Editing a minibinder against an archaeal ParB/Sulfiredoxin domain-containing protein

Target sequence: MWGDESVSLVPVEWLKAHEEVRVRGRDKLLEMTKKWGGFTKPLIVDKKTGSLLDGHHRHSVACLLNLNSVPAICVDYFSDESIIVETWPNSELEEISKKDVVDMSMSGELYPPKTSRHIFSYDIPPIFISLDALR

Starting binder sequence: MIKLDAKKIRKAFIKDAKKDLKEEPGLDSEDLVEYFFADNPDLHMAGVEQGLELLDFFIKELSDVDQSNVLQSIIKVLESDEFLDKLEKYVNQ

This is the structural model for those sequences.
């Protein structure tokens, strides 16, 4: 069955962002999420810290909807050598490490949008988790 | 039953991508697809599963574009006969 058994529901309050969202993109995603009635892609999070690696806009949508949980893939960020983090080409930051990402997520501050990008070794198939299941 | 037209979808996508990139130059190909589907609910309101499959199709077909030159890279893919043939299969099923 399509739908990765590694996807679990995690508390929204556990998640720690490291990057600002783009308001226009968040608002469009909010609209689409309401029309679909659920989340169609899991967030990716470090299982040890709750640091968001992917899905900042979906996290922001979850907060706006007052959800208790989100669908996520929890990875061992530092141990998984297949996960690569780098800067976007026009980022103000010349380089970024996994430690920098986690430190920022713990700091209470945020990088500007399009600062970091994570590369994962495989495609993540679409899912569907209803908003009712996330309340 | 909503009937979709592959050539119209392609034309609309390119138009929206040009507008969105003019207003937000930092958008990547995935952002452009998500914006397009959000702005065109007919693509997914007839059937959530079919709309998600079409959205996933666009994401995958544009995943390898040169992110330093997003607009020209996506146009090269979208205007190919191969892309149109694949899109027609999705909209005619």
């Amino acid at each position: 069955m399509w739908g990765d058994e590694s996807v679990s529901l995690v508390p929204v309050e556990w998640l720690k962002a490291h990057e600002e969202v783009r308001v226009r993109g968040r608002d469009k995603l909010l609209e689409m999420t309401k029309k679909w009635g659920g989340f169609t892609k899991p967030l990716i999070v470090d299982k040890k810290t709750g640091s968001l690696l992917d899905g900042h806009h979906r996290h922001s949508v979850a907060c706006l909807l007052n959800l208790n949980s989100v669908p996520a893939i929890c990875v061992d960020y530092f141990s998984d050598e297949s996960i690569i983090v780098e800067t976007w080409p026009n980022s103000e930051l010349e380089e970024i490490s996994k430690k920098d990402v986690v430190d920022m997520s713990m700091s209470g501050e945020l990088y500007p949008p399009k600062t970091s990008r994570h590369i994962f070794s495989y495609d993540i198939p679409p899912i569907f988790i209803s908003l009712d299941a996330l309340r | 039953m909503i009937k979709l037209d592959a050539k119209k979808i392609r034309k609309a996508f390119i138009k929206d991508a040009k507008k969105d990139l003019k207003e937000e130059p930092g958008l990547d190909s995935e952002d452009l697809v998500e914006y397009f589907f959000a702005d065109n609910p007919d693509l997914h309101m007839a059937g959530v599963e079919q709309g998600l499959e079409l959205l996933d199709f666009f994401i995958k077909e544009l995943s390898d574009v040169d992110q330093s030159n997003v607009l020209q890279s996506i146009i090269k893919v979208l205007e190919s006969d191969e892309f149109l043939d694949k899109l027609e299969k999705y909209v005619n099923q």

All structures and binding outcomes here were predicted by computation, and none was measured experimentally.

Candidate 1 applied K7E+A12E+P41S to the starting binder, the initial reference. Binder K7 and A12, in the first helix, had no lasting contact with the target, while P41, in the third helix, grazed target K35. According to the structural model, the edits greatly decreased binding. The variant could not be placed reliably on the target. Both new glutamates replaced residues outside the interface, so the contacts did not explain the loss, and no single edit could be blamed.

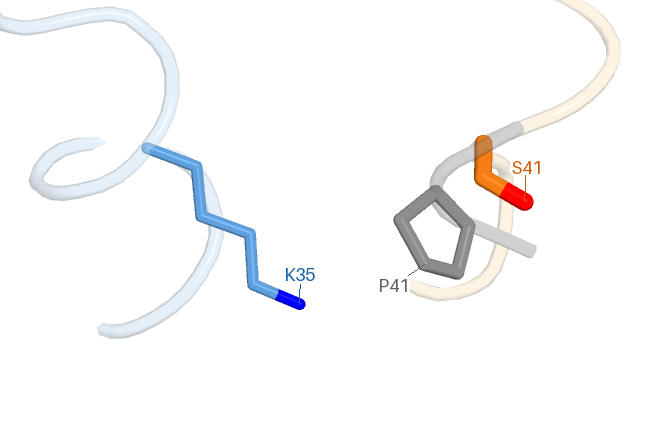
P41S near target K35, with the old side chain gray, the new one orange and target residues blue. Each close-up shows one of several predicted models, with close polar atoms joined by dashes; the discussion ignores those that don't recur across predictions.

Candidate 2 carried A38D in the binder's second helix, where alanine rested against target K28 and M32. The predicted binding of this variant was much weaker than that of the reference, and no dependable binding arrangement emerged. Despite the nearby lysine, aspartate probably suited the spot poorly, since pressing a charged group against methionine costs it favorable interactions with water.

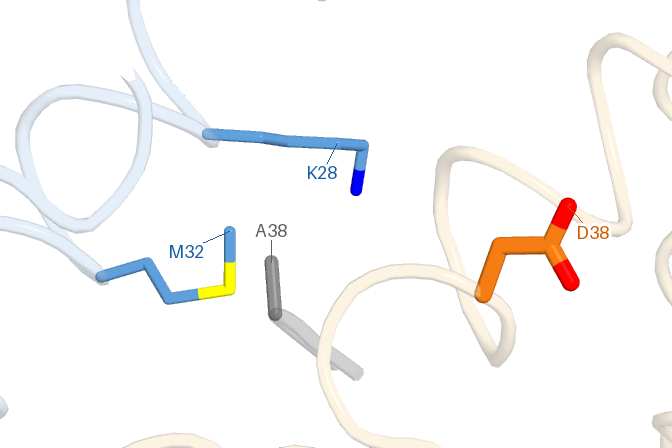
A38D with target K28 and M32.

Candidate 3 combined D28N+V48Y+L52F. Binder D28, in a loop, lay against target W88 and formed a salt bridge with target K114. V48, in the third helix, touched target W36, and loop residue L52 touched target W36 and T40. Predicted affinity following these edits turned out higher, and this candidate became the reference. The binder shifted position: N28 lay against target W88 and K114, Y48 reached target P126, and F52 had no persistent partner. Binder L27 gained contact with target R22, and binder E30 with target W88 and K114. The salt bridge from binder E24 to target R22 and the hydrogen bond from binder H44 to target W36 disappeared. An aromatic ring against proline is often favorable, but the gain could only be assigned to the edits together.

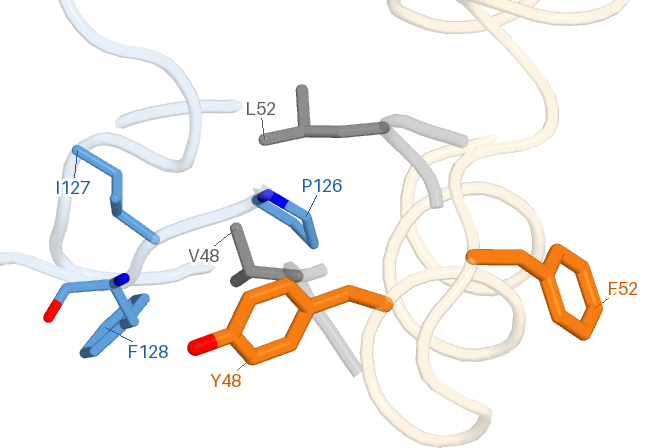
V48Y+L52F with target P126, I127 and F128.

Candidate 4 introduced N28D+M45P+Y48V. In the reference, binder N28 touched target W88 and K114, while M45 and Y48, in the third helix, touched target W36 and P126, respectively. The binder bearing these edits underperformed the reference in the prediction. It moved again, recovering the E24 and H44 interactions of the starting design and giving up those recently gained by L27 and E30. D28 paired with target K114, V48 met target W36 and F128, and P45 made no stable contact. The reversions may have favored the earlier arrangement, and proline may have disturbed the helix, but their effects were not separated.

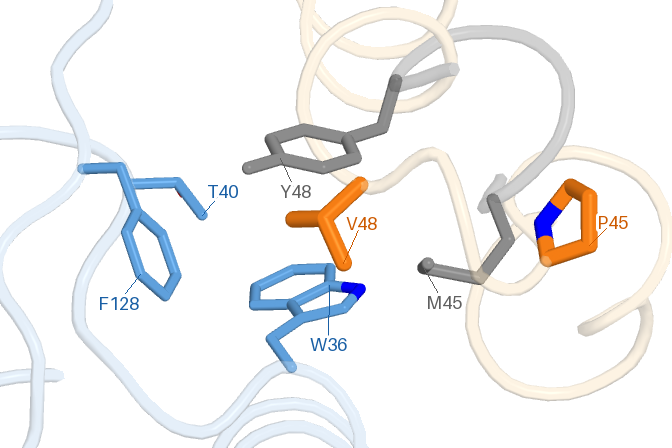
Y48V+M45P with target W36, T40 and F128.

Candidate 5 examined P41S alone. In the reference, this binder proline rested on target M32, K35 and W36, and its backbone hydrogen-bonded to W36. Modelled binding was enhanced by the edit, which was carried forward. S41 kept the contact with target M32 and hydrogen-bonded to target W36. A small side chain bearing a hydroxyl plausibly suited the edge of the indole ring. The result cast suspicion on the glutamates in candidate 1, although that candidate had a different parent.

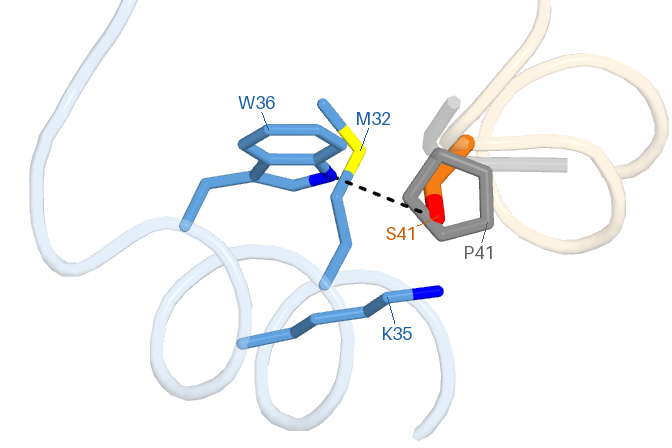
P41S with target M32, K35 and W36.

Candidate 6 made the edit E34V in the binder's second helix, where glutamate formed a salt bridge with target K114. According to the model, E34V sharply decreased binding. Valine found no lasting partner, and more distant interactions also vanished: binder L27 with target R22, and a backbone hydrogen bond between binder S63 and target R117. The charge pair may therefore have helped hold the whole binder in position.

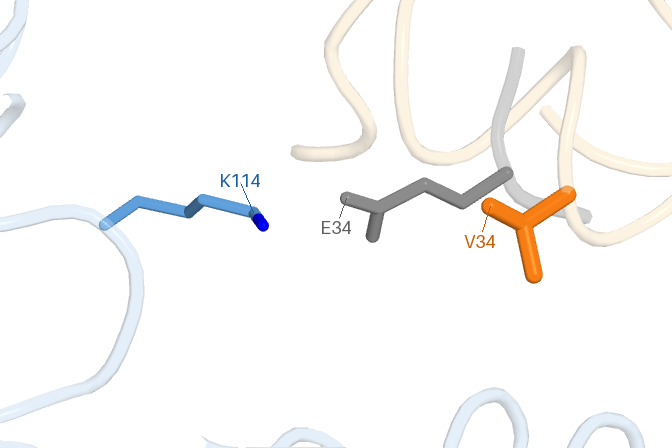
E34V with target K114.

Candidate 7 carried Y35D, also in the binder's second helix. The tyrosine lay across target R24, G25 and K28 and hydrogen-bonded to the G25 backbone. This variant's computed binding was weaker than that of the reference. D35 still touched target K28, and both it and binder E24 formed salt bridges with target R22. However, binder D20, G26 and E34 lost their links to target R24, R22 and K114, respectively. The new charge pairs apparently could not replace a broad ring covering the target helix where glycine left room.

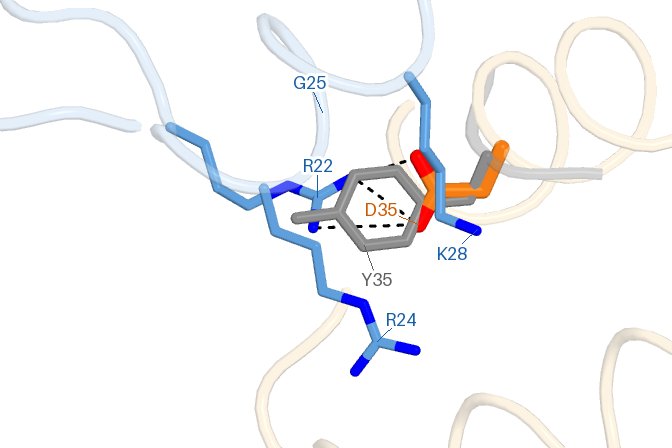
Y35D with target R22, R24, G25 and K28.

Candidate 8 introduced D42S in the binder's third helix, where aspartate paired with target K35. Predicted affinity turned out far lower, and the model could not settle on a trustworthy complex. Serine lacks the charge to form that salt bridge, which suggested that the pairing anchored this part of the interface.

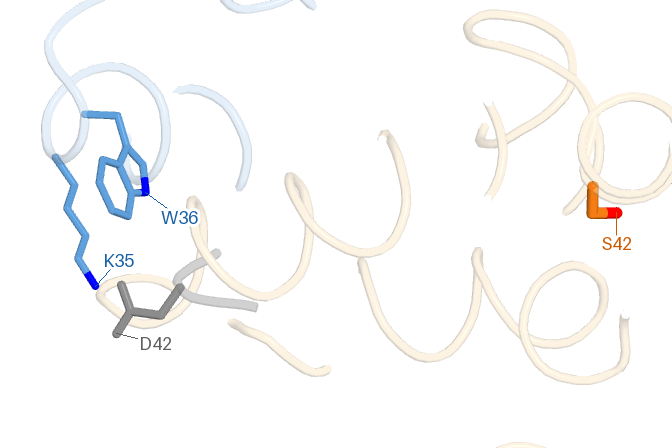
D42S with target K35 and W36.

Candidate 9 placed S68N in a binder loop, where serine only brushed target N90. The binder bearing it was predicted to perform about like the reference, and the edit was not kept. Asparagine made similarly marginal contact. Binder Q67 gained packing against target N90, while binder Y48 lost a hydrogen bond to the target F128 backbone. Position 68 seemed too peripheral for this polar exchange to matter much.

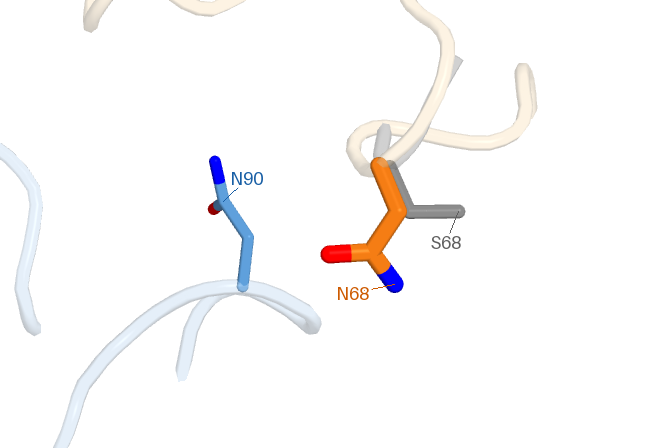
S68N with target N90.

Candidate 10 examined N28D+Y48I+Q67F. Binder N28 touched target W88 and K114. Y48 lay against target P126 and I127 and hydrogen-bonded to the backbone of target I127 and F128. Loop residue Q67 rested on target W88 and P89, with a backbone hydrogen bond to target N90. Modelled binding was severely diminished, leaving no reliable complex to inspect. Isoleucine lacks tyrosine's reach and hydroxyl, which may have contributed, but either accompanying edit could also have been responsible.

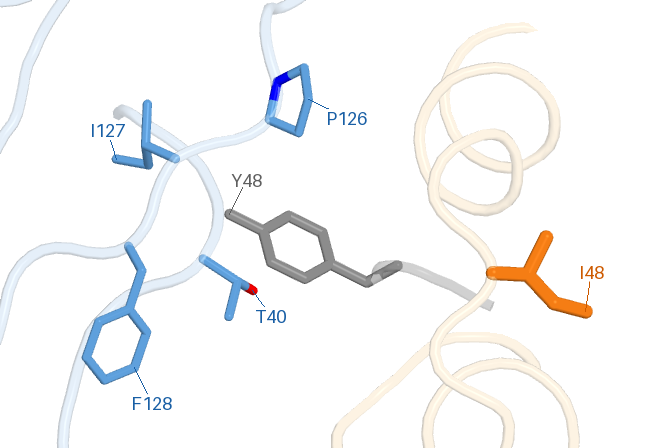
Y48I with target T40, P126, I127 and F128.

Candidate 11 carried D20W in the binder's first helix, where aspartate formed a salt bridge with target R24. According to the structural model, the edit decreased binding. Tryptophan settled against target R24 and K28. Although aromatic rings can interact well with basic side chains, a complementary charge appeared to be worth more here.

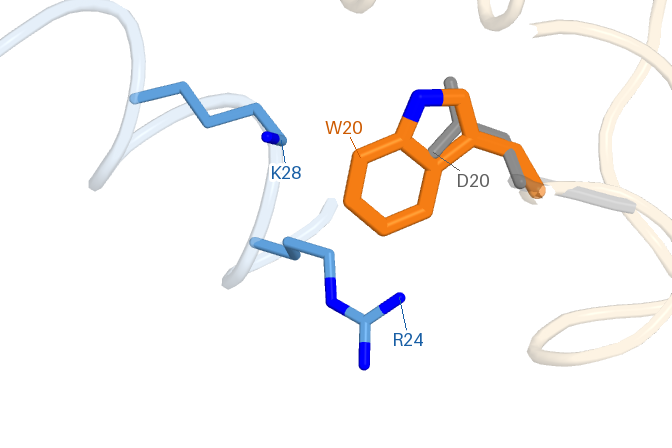
D20W with target R24 and K28.

Candidate 12 introduced D42E at the binder aspartate paired with target K35. Its predicted binding was on par with that of the reference, which stayed in place. The longer glutamate maintained the salt bridge. Together with D42S, this suggested that negative charge mattered more than side-chain length at this position.

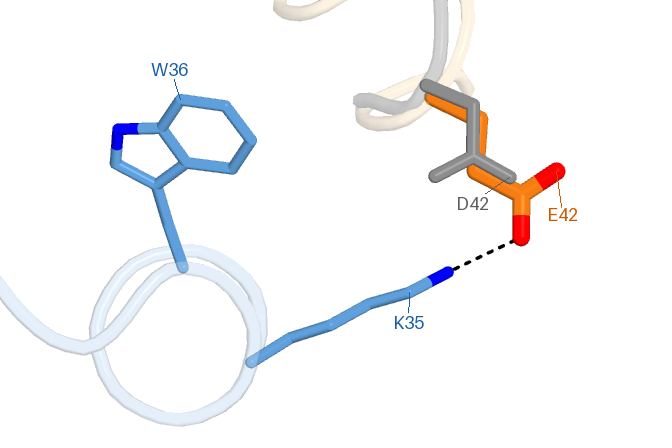
D42E with target K35 and W36.

Candidate 13 combined D20A+G26D+L55R. Binder D20 paired with target R24, loop residue G26 made a backbone hydrogen bond to target R22, and L55, in the fourth helix, lightly touched target K41. Computed affinity turned out much lower. D26 kept the hydrogen bond and added a salt bridge to target R22, but A20 had no steady contact, and R55 sat close to the positively charged target K41 and R58. Charge repulsion and the missing D20 pairing were both plausible causes, though neither was isolated.

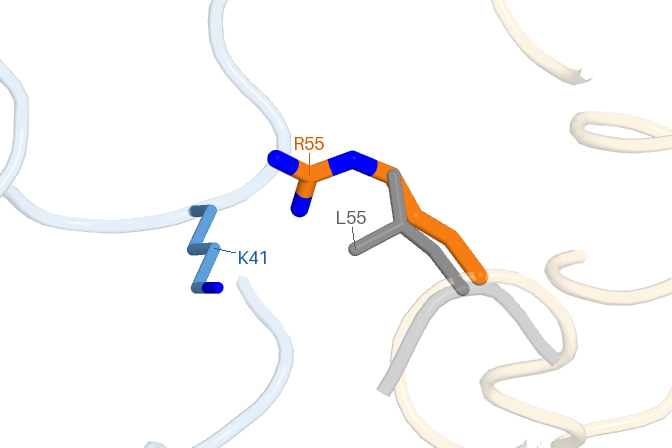
L55R with target K41.

Candidate 14 carried E24R in a binder loop, where glutamate formed a salt bridge with target R24. In the prediction, this binder fell far short of the reference and had no well-defined position on the target. Reversing the charge probably turned attraction into repulsion beside target R22 and R24.

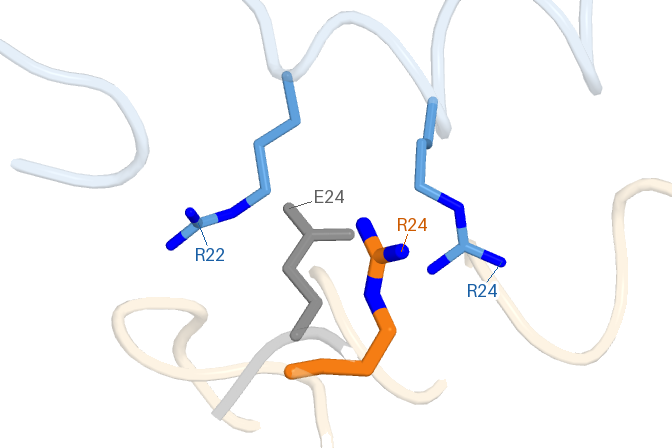
Binder E24R with target R22 and R24.

Candidate 15 examined E53S at a binder loop residue that lay against target P126. Predicted binding was enhanced, and the variant became the reference. Serine had no persistent target contact, while binder H44 gained packing against target T40. Removing a charge from beside a nonpolar residue may have let the neighboring helix settle, although the contacts did not establish this.

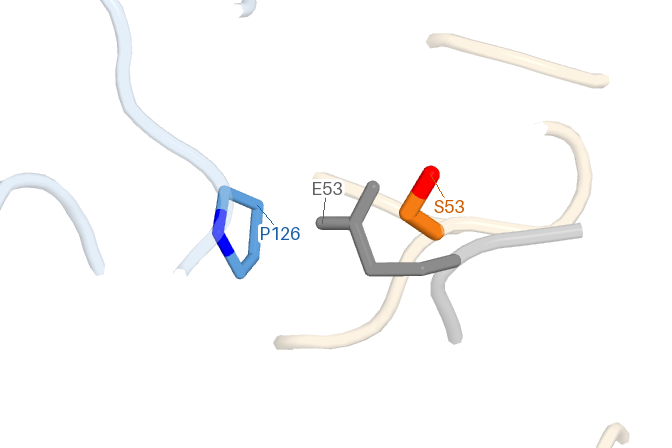
E53S with target P126.

Candidate 16 applied N28D alone, at the binder asparagine resting on target W88. According to the model, it greatly decreased binding. D28 kept that contact and formed a salt bridge with target K114. Meanwhile, binder D31 lost its packing on that lysine, E34 lost its salt bridge to it, and H44 lost contact with target T40. The added acid probably competed with its neighbors for K114. This fitted the losses in candidates 4 and 10, which also contained N28D.

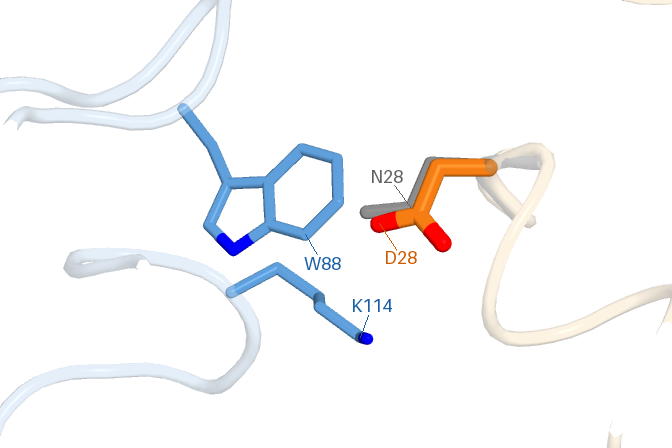
N28D with target W88 and K114.

The best design overall was candidate 15, carrying D28N+P41S+V48Y+L52F+E53S. It was predicted to bind far better than the starting binder, with a confidently modelled interface.

Final binder sequence: MIKLDAKKIRKAFIKDAKKDLKEEPGLNSEDLVEYFFADNSDLHMAGYEQGFSLLDFFIKELSDVDQSNVLQSIIKVLESDEFLDKLEKYVNQ

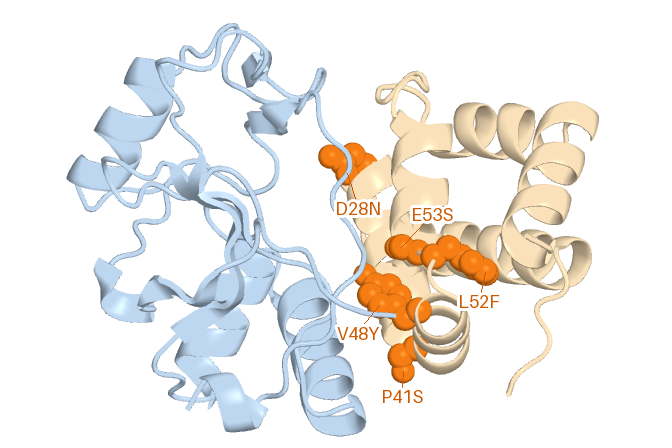
The final complex, with the target pale blue, the binder pale orange and side chains differing from the start as orange spheres.

Overall, the predictions favored acidic binder residues facing the target's basic side chains. Binder D20, E23 and E24 met target R24; E30, D31 and E34 surrounded target K114; and D39, D42 and D56 paired with target K28, K35 and K41, respectively. Single edits supported keeping the charge at binder positions 20, 24, 34 and 42, with either acid serving at 42. More acid was not always preferred: the model favored neutral asparagine at 28 beside target W88, alanine at 38 near target K28 and M32, and serine at 53.

Among the other binder positions, the predictions favored tyrosine at 35 over target G25 and a small hydrogen-bonding serine at 41 beside target W36. Tyrosine at 48, against target P126 and I127, was supported only by combined edits. The changes to avoid, on these predictions, were removing established charge pairs, placing arginine opposite basic target residues, and adding a salt bridge at the expense of existing packing or neighboring pairs.